# Minibinder designs against an archaeal phosphatase-domain protein

The target was the serine/threonine specific protein phosphatases domain-containing protein from Candidatus Bathyarchaeota archaeon.

Target sequence: MPVHLENRFRTKGSEAYLQLRELFNHLYTGVVITNRYILLHGGAPSQAKTVTDIAYAHKNHPKQIHLEEILWNDPWTGIKGTIASPRGAGKLFGEDVTTKLLKMLNVKALIRGHQSCTDGYRSIHGGRVLTIFSRKGAPYNNKQGAYLHLDISQKQKTPKQLLCSIHKF

Starting binder: MLTPEELIKAAIKLEEELDKENPDAELAPVITIARDEKGTLIISIGEVPKPAIDEFFKKLGKLAGIDVSNN

Modelled complex:
Amino acid sequence: MPVHLENRFRTKGSEAYLQLRELFNHLYTGVVITNRYILLHGGAPSQAKTVTDIAYAHKNHPKQIHLEEILWNDPWTGIKGTIASPRGAGKLFGEDVTTKLLKMLNVKALIRGHQSCTDGYRSIHGGRVLTIFSRKGAPYNNKQGAYLHLDISQKQKTPKQLLCSIHKF
Amino acid sequence: MLTPEELIKAAIKLEEELDKENPDAELAPVITIARDEKGTLIISIGEVPKPAIDEFFKKLGKLAGIDVSNN
């Protein structure tokens, strides 16, 4: 089993590992690094009111919209709430939605993928949303991809300090 | 045996390879995390074709030196 060791970890600040196999078996929607970060594929679920709404988004799909938004939402500048997405699924979400999510989960930033970026990363919503895109070249036309090196043993990082965790390729 | 960073780079390359082999398949999100000896988390956020999910984790586990019999 390629990931059985990772099945033993639910993330906390000092033991932040992802249980990858369980996530894929259940289509888990994200990873919480306790008191630090929420990792999602797409974006903030705008209608989620509790951690439970996020944790069970897969089981409640399609009756609840949370999984669709987690997978398909993109952050956008200059809007309140959400507006229709050109993707045809999910929504564009504003900084108010980001702030609500971060407060609900007691974390400092959302780290997500989903959108290609010319330099492999993009920071938006005042540094509270970091997009990383871990592929480059065709068909995405980005010049660089990115991945992260996060040292979670240190104190809480500012948005600028989070950008120092990016490694481009 | 790959370092944690080499493992994440290998996962990224494997995702690309599997995508090319499955060009019309629906994609599933994947978050890959490795931890180095200093406790640094090395993280990629990507996608794998749904039919290739088992192959992805089998190959990634082999690269990581994970043995099912040690469970």

Every structure and binding outcome below was computed, and none was measured.

## 1. I31M and F57I

I31M with F57I: predicted binding improved over the starting design. In the binder's first strand, M31 kept the isoleucine's contact with target L39 but left V31. In the second helix, I57 traded target L20 for V3, L5 and F24 as the pose shifted. Broader hydrophobic contact may have helped, though neither substitution was isolated. This design became the running best.

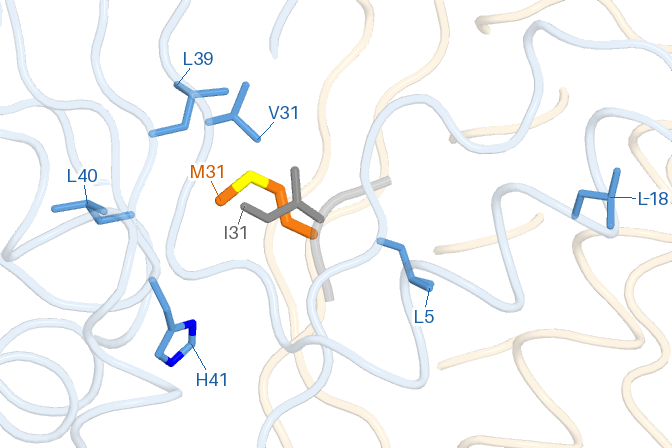
I31M near target V31, L39 and L40, with the old side chain gray, the new one orange and target residues blue. In every panel, a dashed line is a polar contact in that particular model; a bond that most other predictions lack is treated as absent in the text.

## 2. P29R and S44Q

Entry P29R with S44Q — predicted effect: strongly unfavorable for binding. First-strand P29 had rested against target H41, while second-strand S44 grazed target S134 and Y147. The longer side chains may have been hard to accommodate, but no reliable pose emerged to show this.

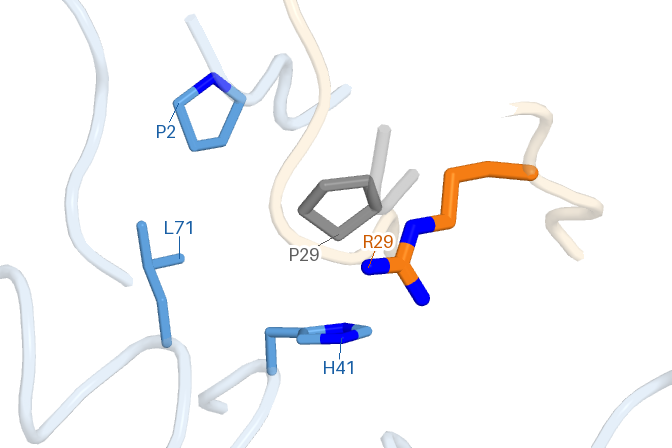
P29R laid onto the earlier design's pose, near target P2, H41 and L71.

## 3. I8A and G61M

Relative to the running best, I8A with G61M was predicted to bind much worse. In the first helix, A8 lost the isoleucine's packing against target Y147, and nearby binder E5 lost its hydrogen bond to target H149. Second-helix M61 reached target Y17 and L20, which glycine had not, but this apparently could not compensate.

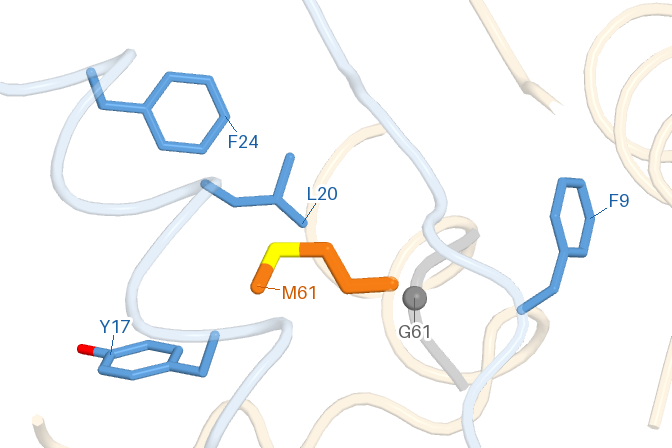
G61M beside target F9, Y17, L20 and F24.

## 4. R35L and I53Y

R35L with I53Y: predicted binding improved over the running best. First-strand R35 had lacked a stable contact, whereas L35 packed against target I152 and formed a backbone hydrogen bond with Y17. Second-helix I53 had only brushed target M1, whereas Y53 hydrogen-bonded to the backbone of target R21 and E22.

The pose shifted, and binder I33 and G39 gained backbone bonds to target Q19 and I152, respectively. Better strand pairing plausibly outweighed the packing lost by the first helix. Both substitutions were carried forward.

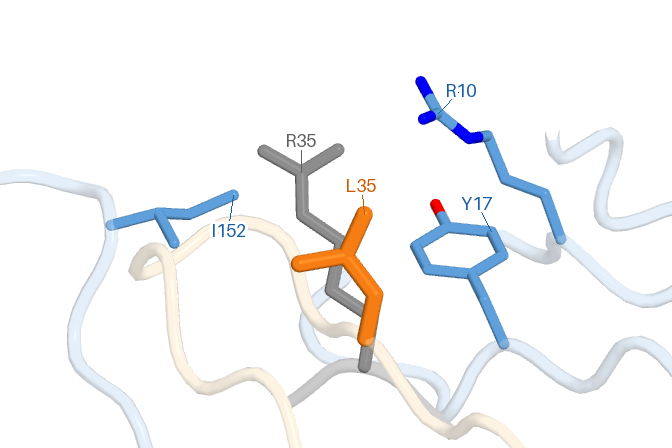
R35L beside target R10, Y17 and I152.

## 5. E15W and L41S

Entry E15W with L41S — predicted effect: strongly unfavorable for binding. First-helix E15 had been peripheral, but second-strand L41 had nestled against target I33, L150 and I152 while pairing with the L150 backbone. A small polar serine would suit that hydrophobic patch poorly. With no dependable pose, however, the tryptophan could not be ruled out as a cause.

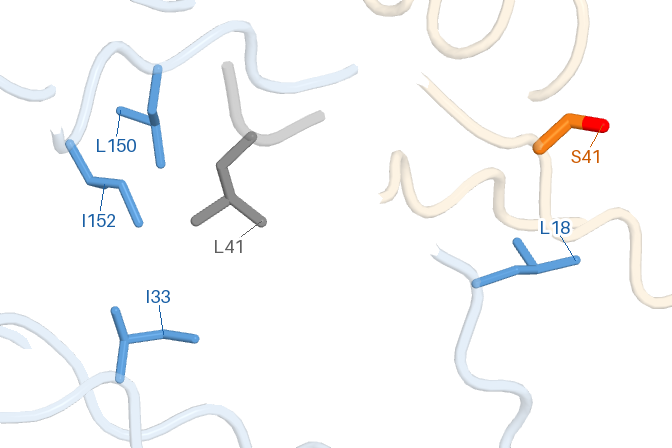
L41S laid onto the earlier design's pose, near target I33, L150 and I152.

## 6. I33K and K50R

Relative to the running best, I33K with K50R was predicted to bind much worse. The binder's first-strand I33 had packed against target V31 and L39 and bonded to the Q19 backbone. K33 only skimmed the surface, perhaps because a charge is costly among hydrophobic side chains. Loop residue R50 also lost the lysine's contact with target F24, and the pose shifted.

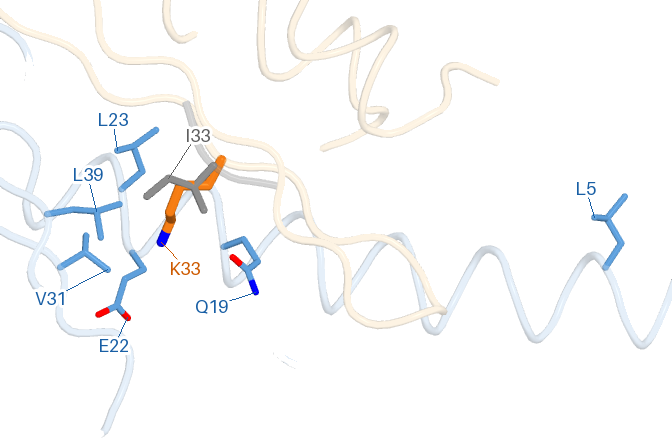
I33K among target Q19, E22, V31 and L39.

## 7. T32V, T40I and I45M

T32V, T40I and I45M together: predicted binding deteriorated sharply versus the running best. The binder adopted a different pose. First-strand V32 lost the threonine's contacts with target L18 and L20. In the second strand, formerly peripheral position 40 took up the backbone bond to target L150 that binder L41 had made, suggesting a slipped strand register. M45 lacked the isoleucine's bonds to target S134 and its packing against R112 and G113. No single substitution could be blamed.

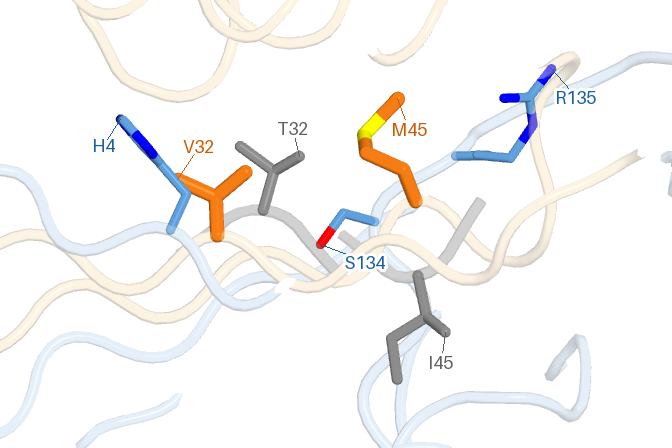
I45M and T32V, with the old binder laid onto the new pose, near target H4, S134 and R135.

## 8. L35M and E37D

Entry L35M with E37D — predicted effect: neutral for binding. M35 lay against target Y17, giving up the leucine's backbone bond there and its contact with I152. The shorter loop residue D37 no longer reached target G13. This end of the strand seemed to tolerate conservative changes, but neither was kept.

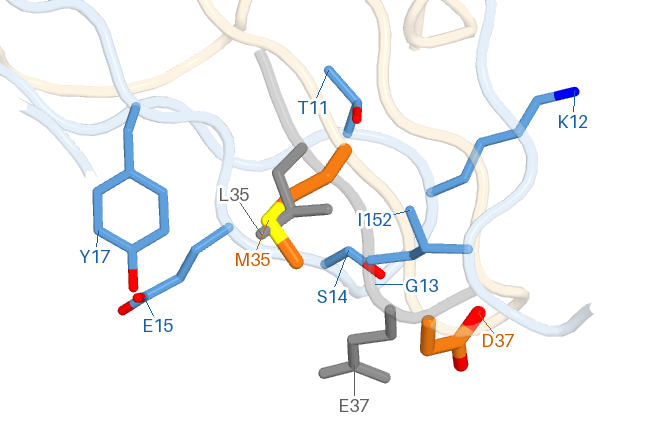
L35M and E37D near target G13, Y17 and I152.

## 9. G39K and I57L

Relative to the running best, G39K with I57L was predicted to bind about the same. At the start of the second strand, K39 kept the backbone bond to target I152 and added packing against I152 and S153. L57 lost the isoleucine's contact with target L20, and the first strand lost backbone bonds to target Y17 and Q19. Gains and losses may have cancelled, and the running best stood.

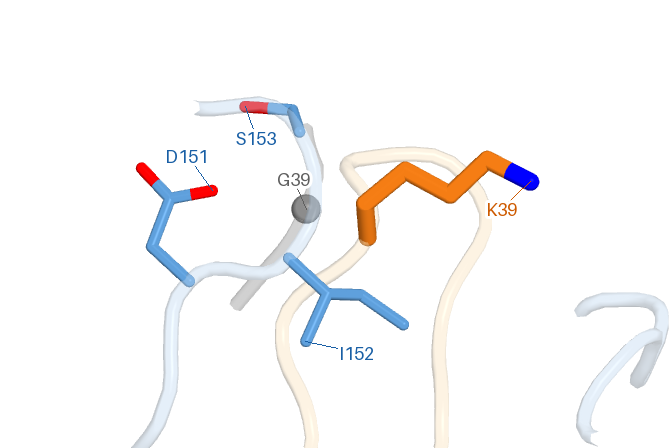
G39K beside target D151, I152 and S153.

## 10. K38R and K50R

K38R with K50R: predicted binding deteriorated sharply versus the running best, and no trustworthy pose was found. Among these loop residues, K38 had grazed target S14, D151 and S153, and K50 had packed against target F24. Those contacts did not explain such a large loss from charge-preserving changes. K50R was shared with design 6, making it suspect without isolating it.

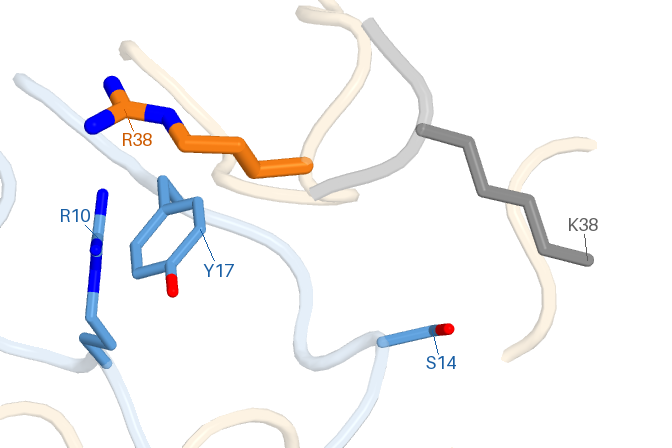
K38R laid onto the earlier design's pose, near target R10, S14 and Y17.

## 11. E5D and G46A

Entry E5D with G46A — predicted effect: unfavorable for binding. First-helix D5 still hydrogen-bonded to target Y147 and H149 but lost the longer glutamate's packing against Y147. Second-strand A46 pressed against target S134, which glycine had only brushed. The pose shifted and the first strand lost its bonds to target Y17 and Q19, perhaps adding to the cost.

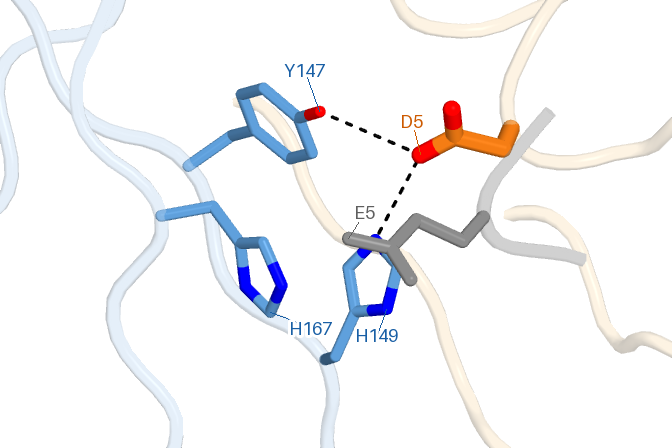
E5D beside target Y147, H149 and H167.

## 12. M1S and L7N

Relative to the running best, M1S with L7N was predicted to bind worse. Binder position 1 had no stable target contact before or after. First-helix L7 had touched target L18, and N7 did not. A polar residue there might also have loosened the binder's own packing, as the pose shifted and first-strand contacts were lost.

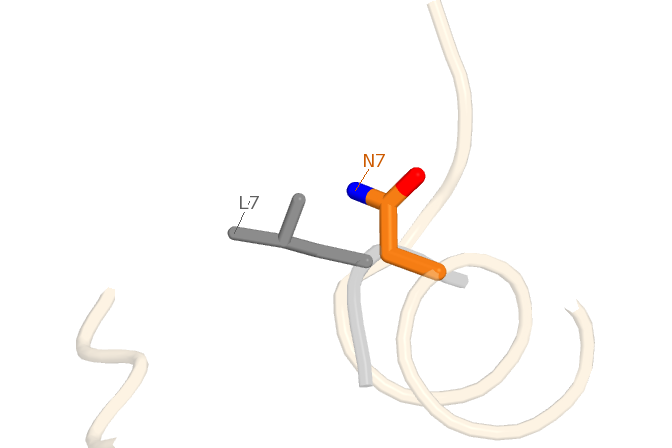
L7N, with the old binder laid onto the new pose and no target residue close enough to draw.

## 13. T40V, S44A and G46A

T40V, S44A and G46A together: predicted binding deteriorated versus the running best. Along the second strand, V40 gained packing against target H149 and D151, and A46 against S134. However, A44 lacked the hydroxyl of serine and lost the hydrogen bond to target S134. Binder I33 also left target Q19 and L39 as the pose shifted. The added nonpolar contact apparently fell short of these losses.

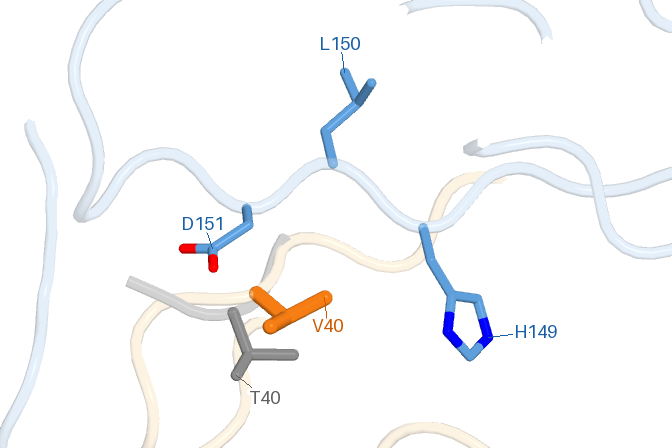
T40V beside target H149, L150 and D151.

## 14. L7I, I42S and I45M

Entry L7I, I42S and I45M — predicted effect: favorable for binding. M45 kept the isoleucine's bonds to target S134 and contacts with R112 and G113, and also reached I111 and I132. Its long, flexible side chain plausibly filled this hydrophobic site better. Second-strand S42 exchanged packing against target Y147 and H149 for a hydrogen bond to H149, while I7 lost contact with target L18. The pose shifted.

All three were carried forward. I45M had also appeared in design 7, so any benefit seemed to depend on context.

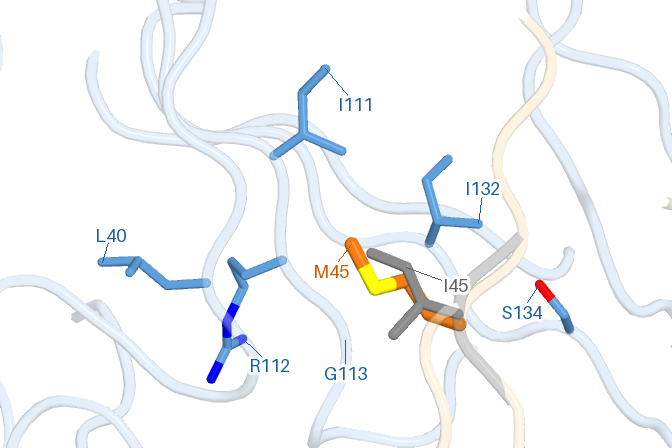
I45M among target I111, R112, G113, I132 and S134.

## 15. E5D and I12V

Relative to the running best, E5D with I12V was predicted to bind worse. D5 hydrogen-bonded to target H149 in place of Y147. Further along the first helix, V12 kept target F169 but lost the isoleucine's contacts with S134 and Y147. Binder K9 also left target Y147 as the pose shifted. Shorter side chains seemed to weaken this helix's hold.

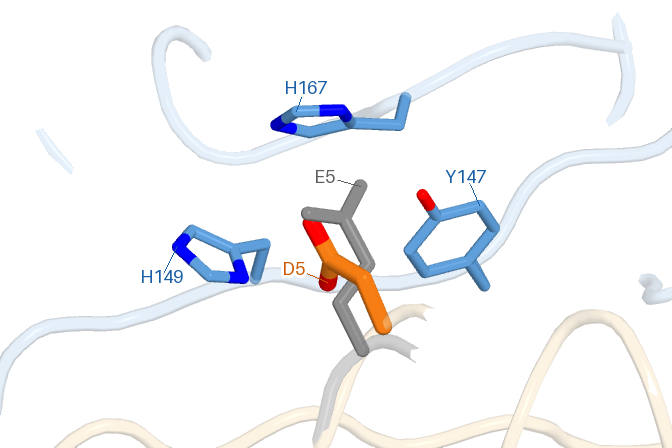
E5D near target Y147, H149 and H167.

## 16. E15M and I66V

E15M with I66V: predicted binding held steady versus the running best. Neither original residue had a stable target contact. Helical M15 just reached target S134, and loop residue V66 brushed target N7 and R8, so both probably remained too peripheral to matter. Neither was kept.

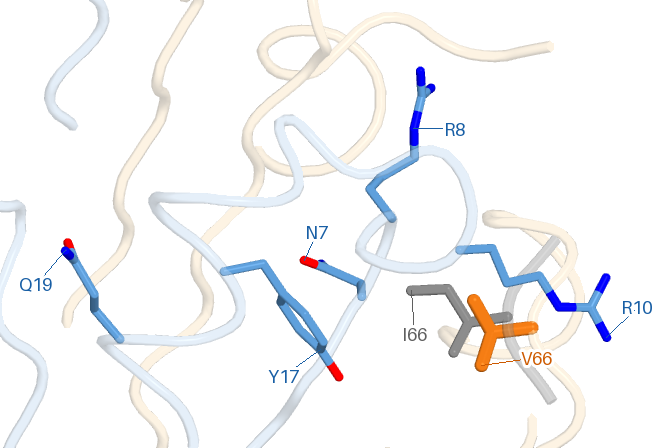
I66V near target N7, R8 and R10.

## 17. L27M and G39A

Entry L27M with G39A — predicted effect: strongly unfavorable for binding. First-strand M27 grazed target R135, much as leucine had, but no longer Y140. A39 kept the backbone bond to target I152 and packed against I152 and S153, like the lysine tolerated in design 9. The pose shifted, but the contacts did not explain the loss.

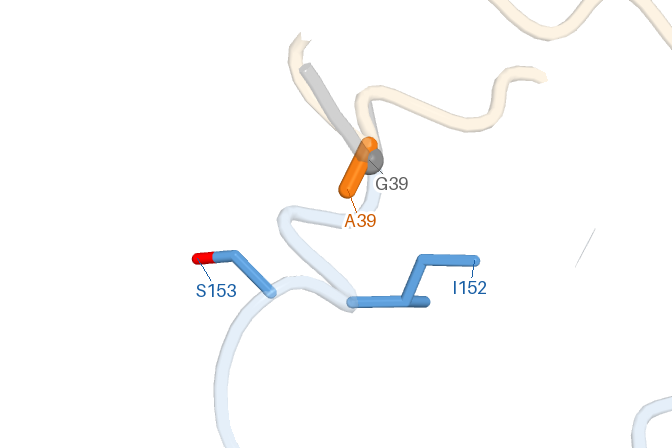
G39A beside target I152 and S153.

## 18. I8V and P29D

Relative to the running best, I8V with P29D was predicted to bind about the same. V8 preserved the packing against target Y147 that alanine had lost in design 3. D29 stayed against target H41 and added a hydrogen bond, as suits a carboxylate beside histidine. The pose shifted and binder E47 lost packing against target R135, possibly offsetting that gain. The running best stood.

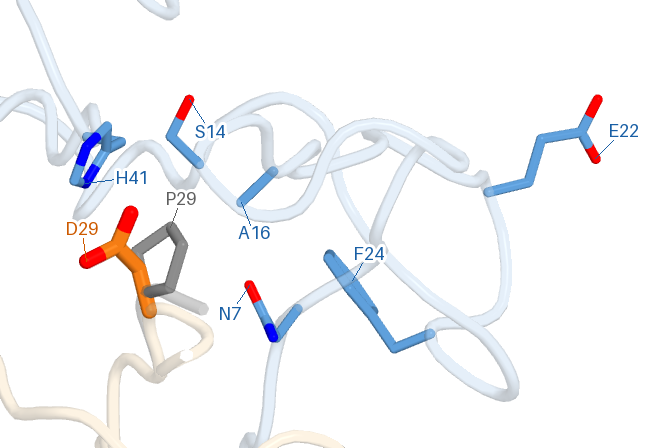
P29D with target H41 and surrounding residues, including A16, E22 and F24.

## 19. M31I, L35R and S42I

M31I, L35R and S42I together: predicted binding deteriorated versus the running best. Each restored a starting residue. I31 still contacted target L39 and L40, and I42 traded the hydrogen bond to target H149 for packing. R35 only skimmed the area where leucine had packed against target F9, A16 and I152, and binder G39 lost its backbone bond to I152 as the pose shifted. A charge facing that nonpolar patch was a plausible cause, though not isolated.

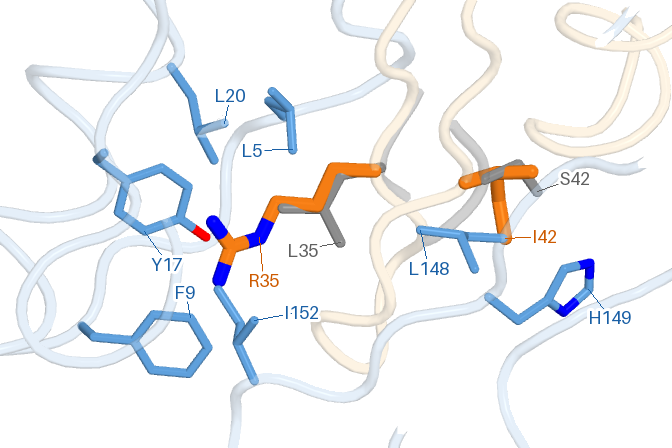
L35R and S42I, with the old binder laid onto the new pose, near target F9, H149 and I152.

## What the predictions favor

Design 14 was the overall best, carrying L7I, I31M, R35L, I42S, I45M, I53Y and F57I. It had a confidently modelled interface and was predicted to bind far better than the start.

Final binder: MLTPEEIIKAAIKLEEELDKENPDAELAPVMTIALDEKGTLSISMGEVPKPAYDEFIKKLGKLAGIDVSNN

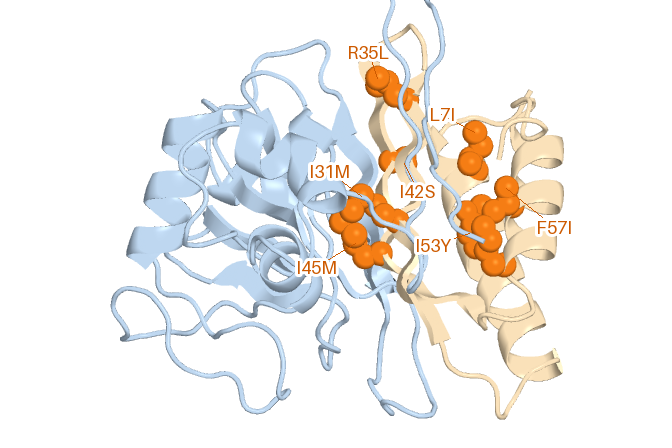
The final complex, with the target pale blue, the binder pale orange and side chains that differ from the start as orange spheres.

The predictions favored a binder strand paired in register with the target, with binder positions 39, 41, 43 and 45 bonded to the backbone of target I152, L150, L148 and S134, respectively. Hydrophobic side chains suited binder 41, 43 and 45, with methionine at 45 reaching target I111 and I132. A small polar residue at binder 42 could bond to target H149.

The neighboring strand favored nonpolar residues at binder 31, 33 and 35, facing target V31, L39, L40, F9 and I152. On the first helix, the preferred set was glutamate at 5, isoleucine or valine at 8 and isoleucine at 12, all against target Y147. Binder D19 and E47 supplied salt bridges to target R135.

Since substitutions always came in groups, the cautions remained inferences. The predictions argued against charges at binder 33 or 35, serine at 41 and heavy trimming of the side chains around target Y147. E5D, G46A and K50R recurred only in designs predicted to bind worse.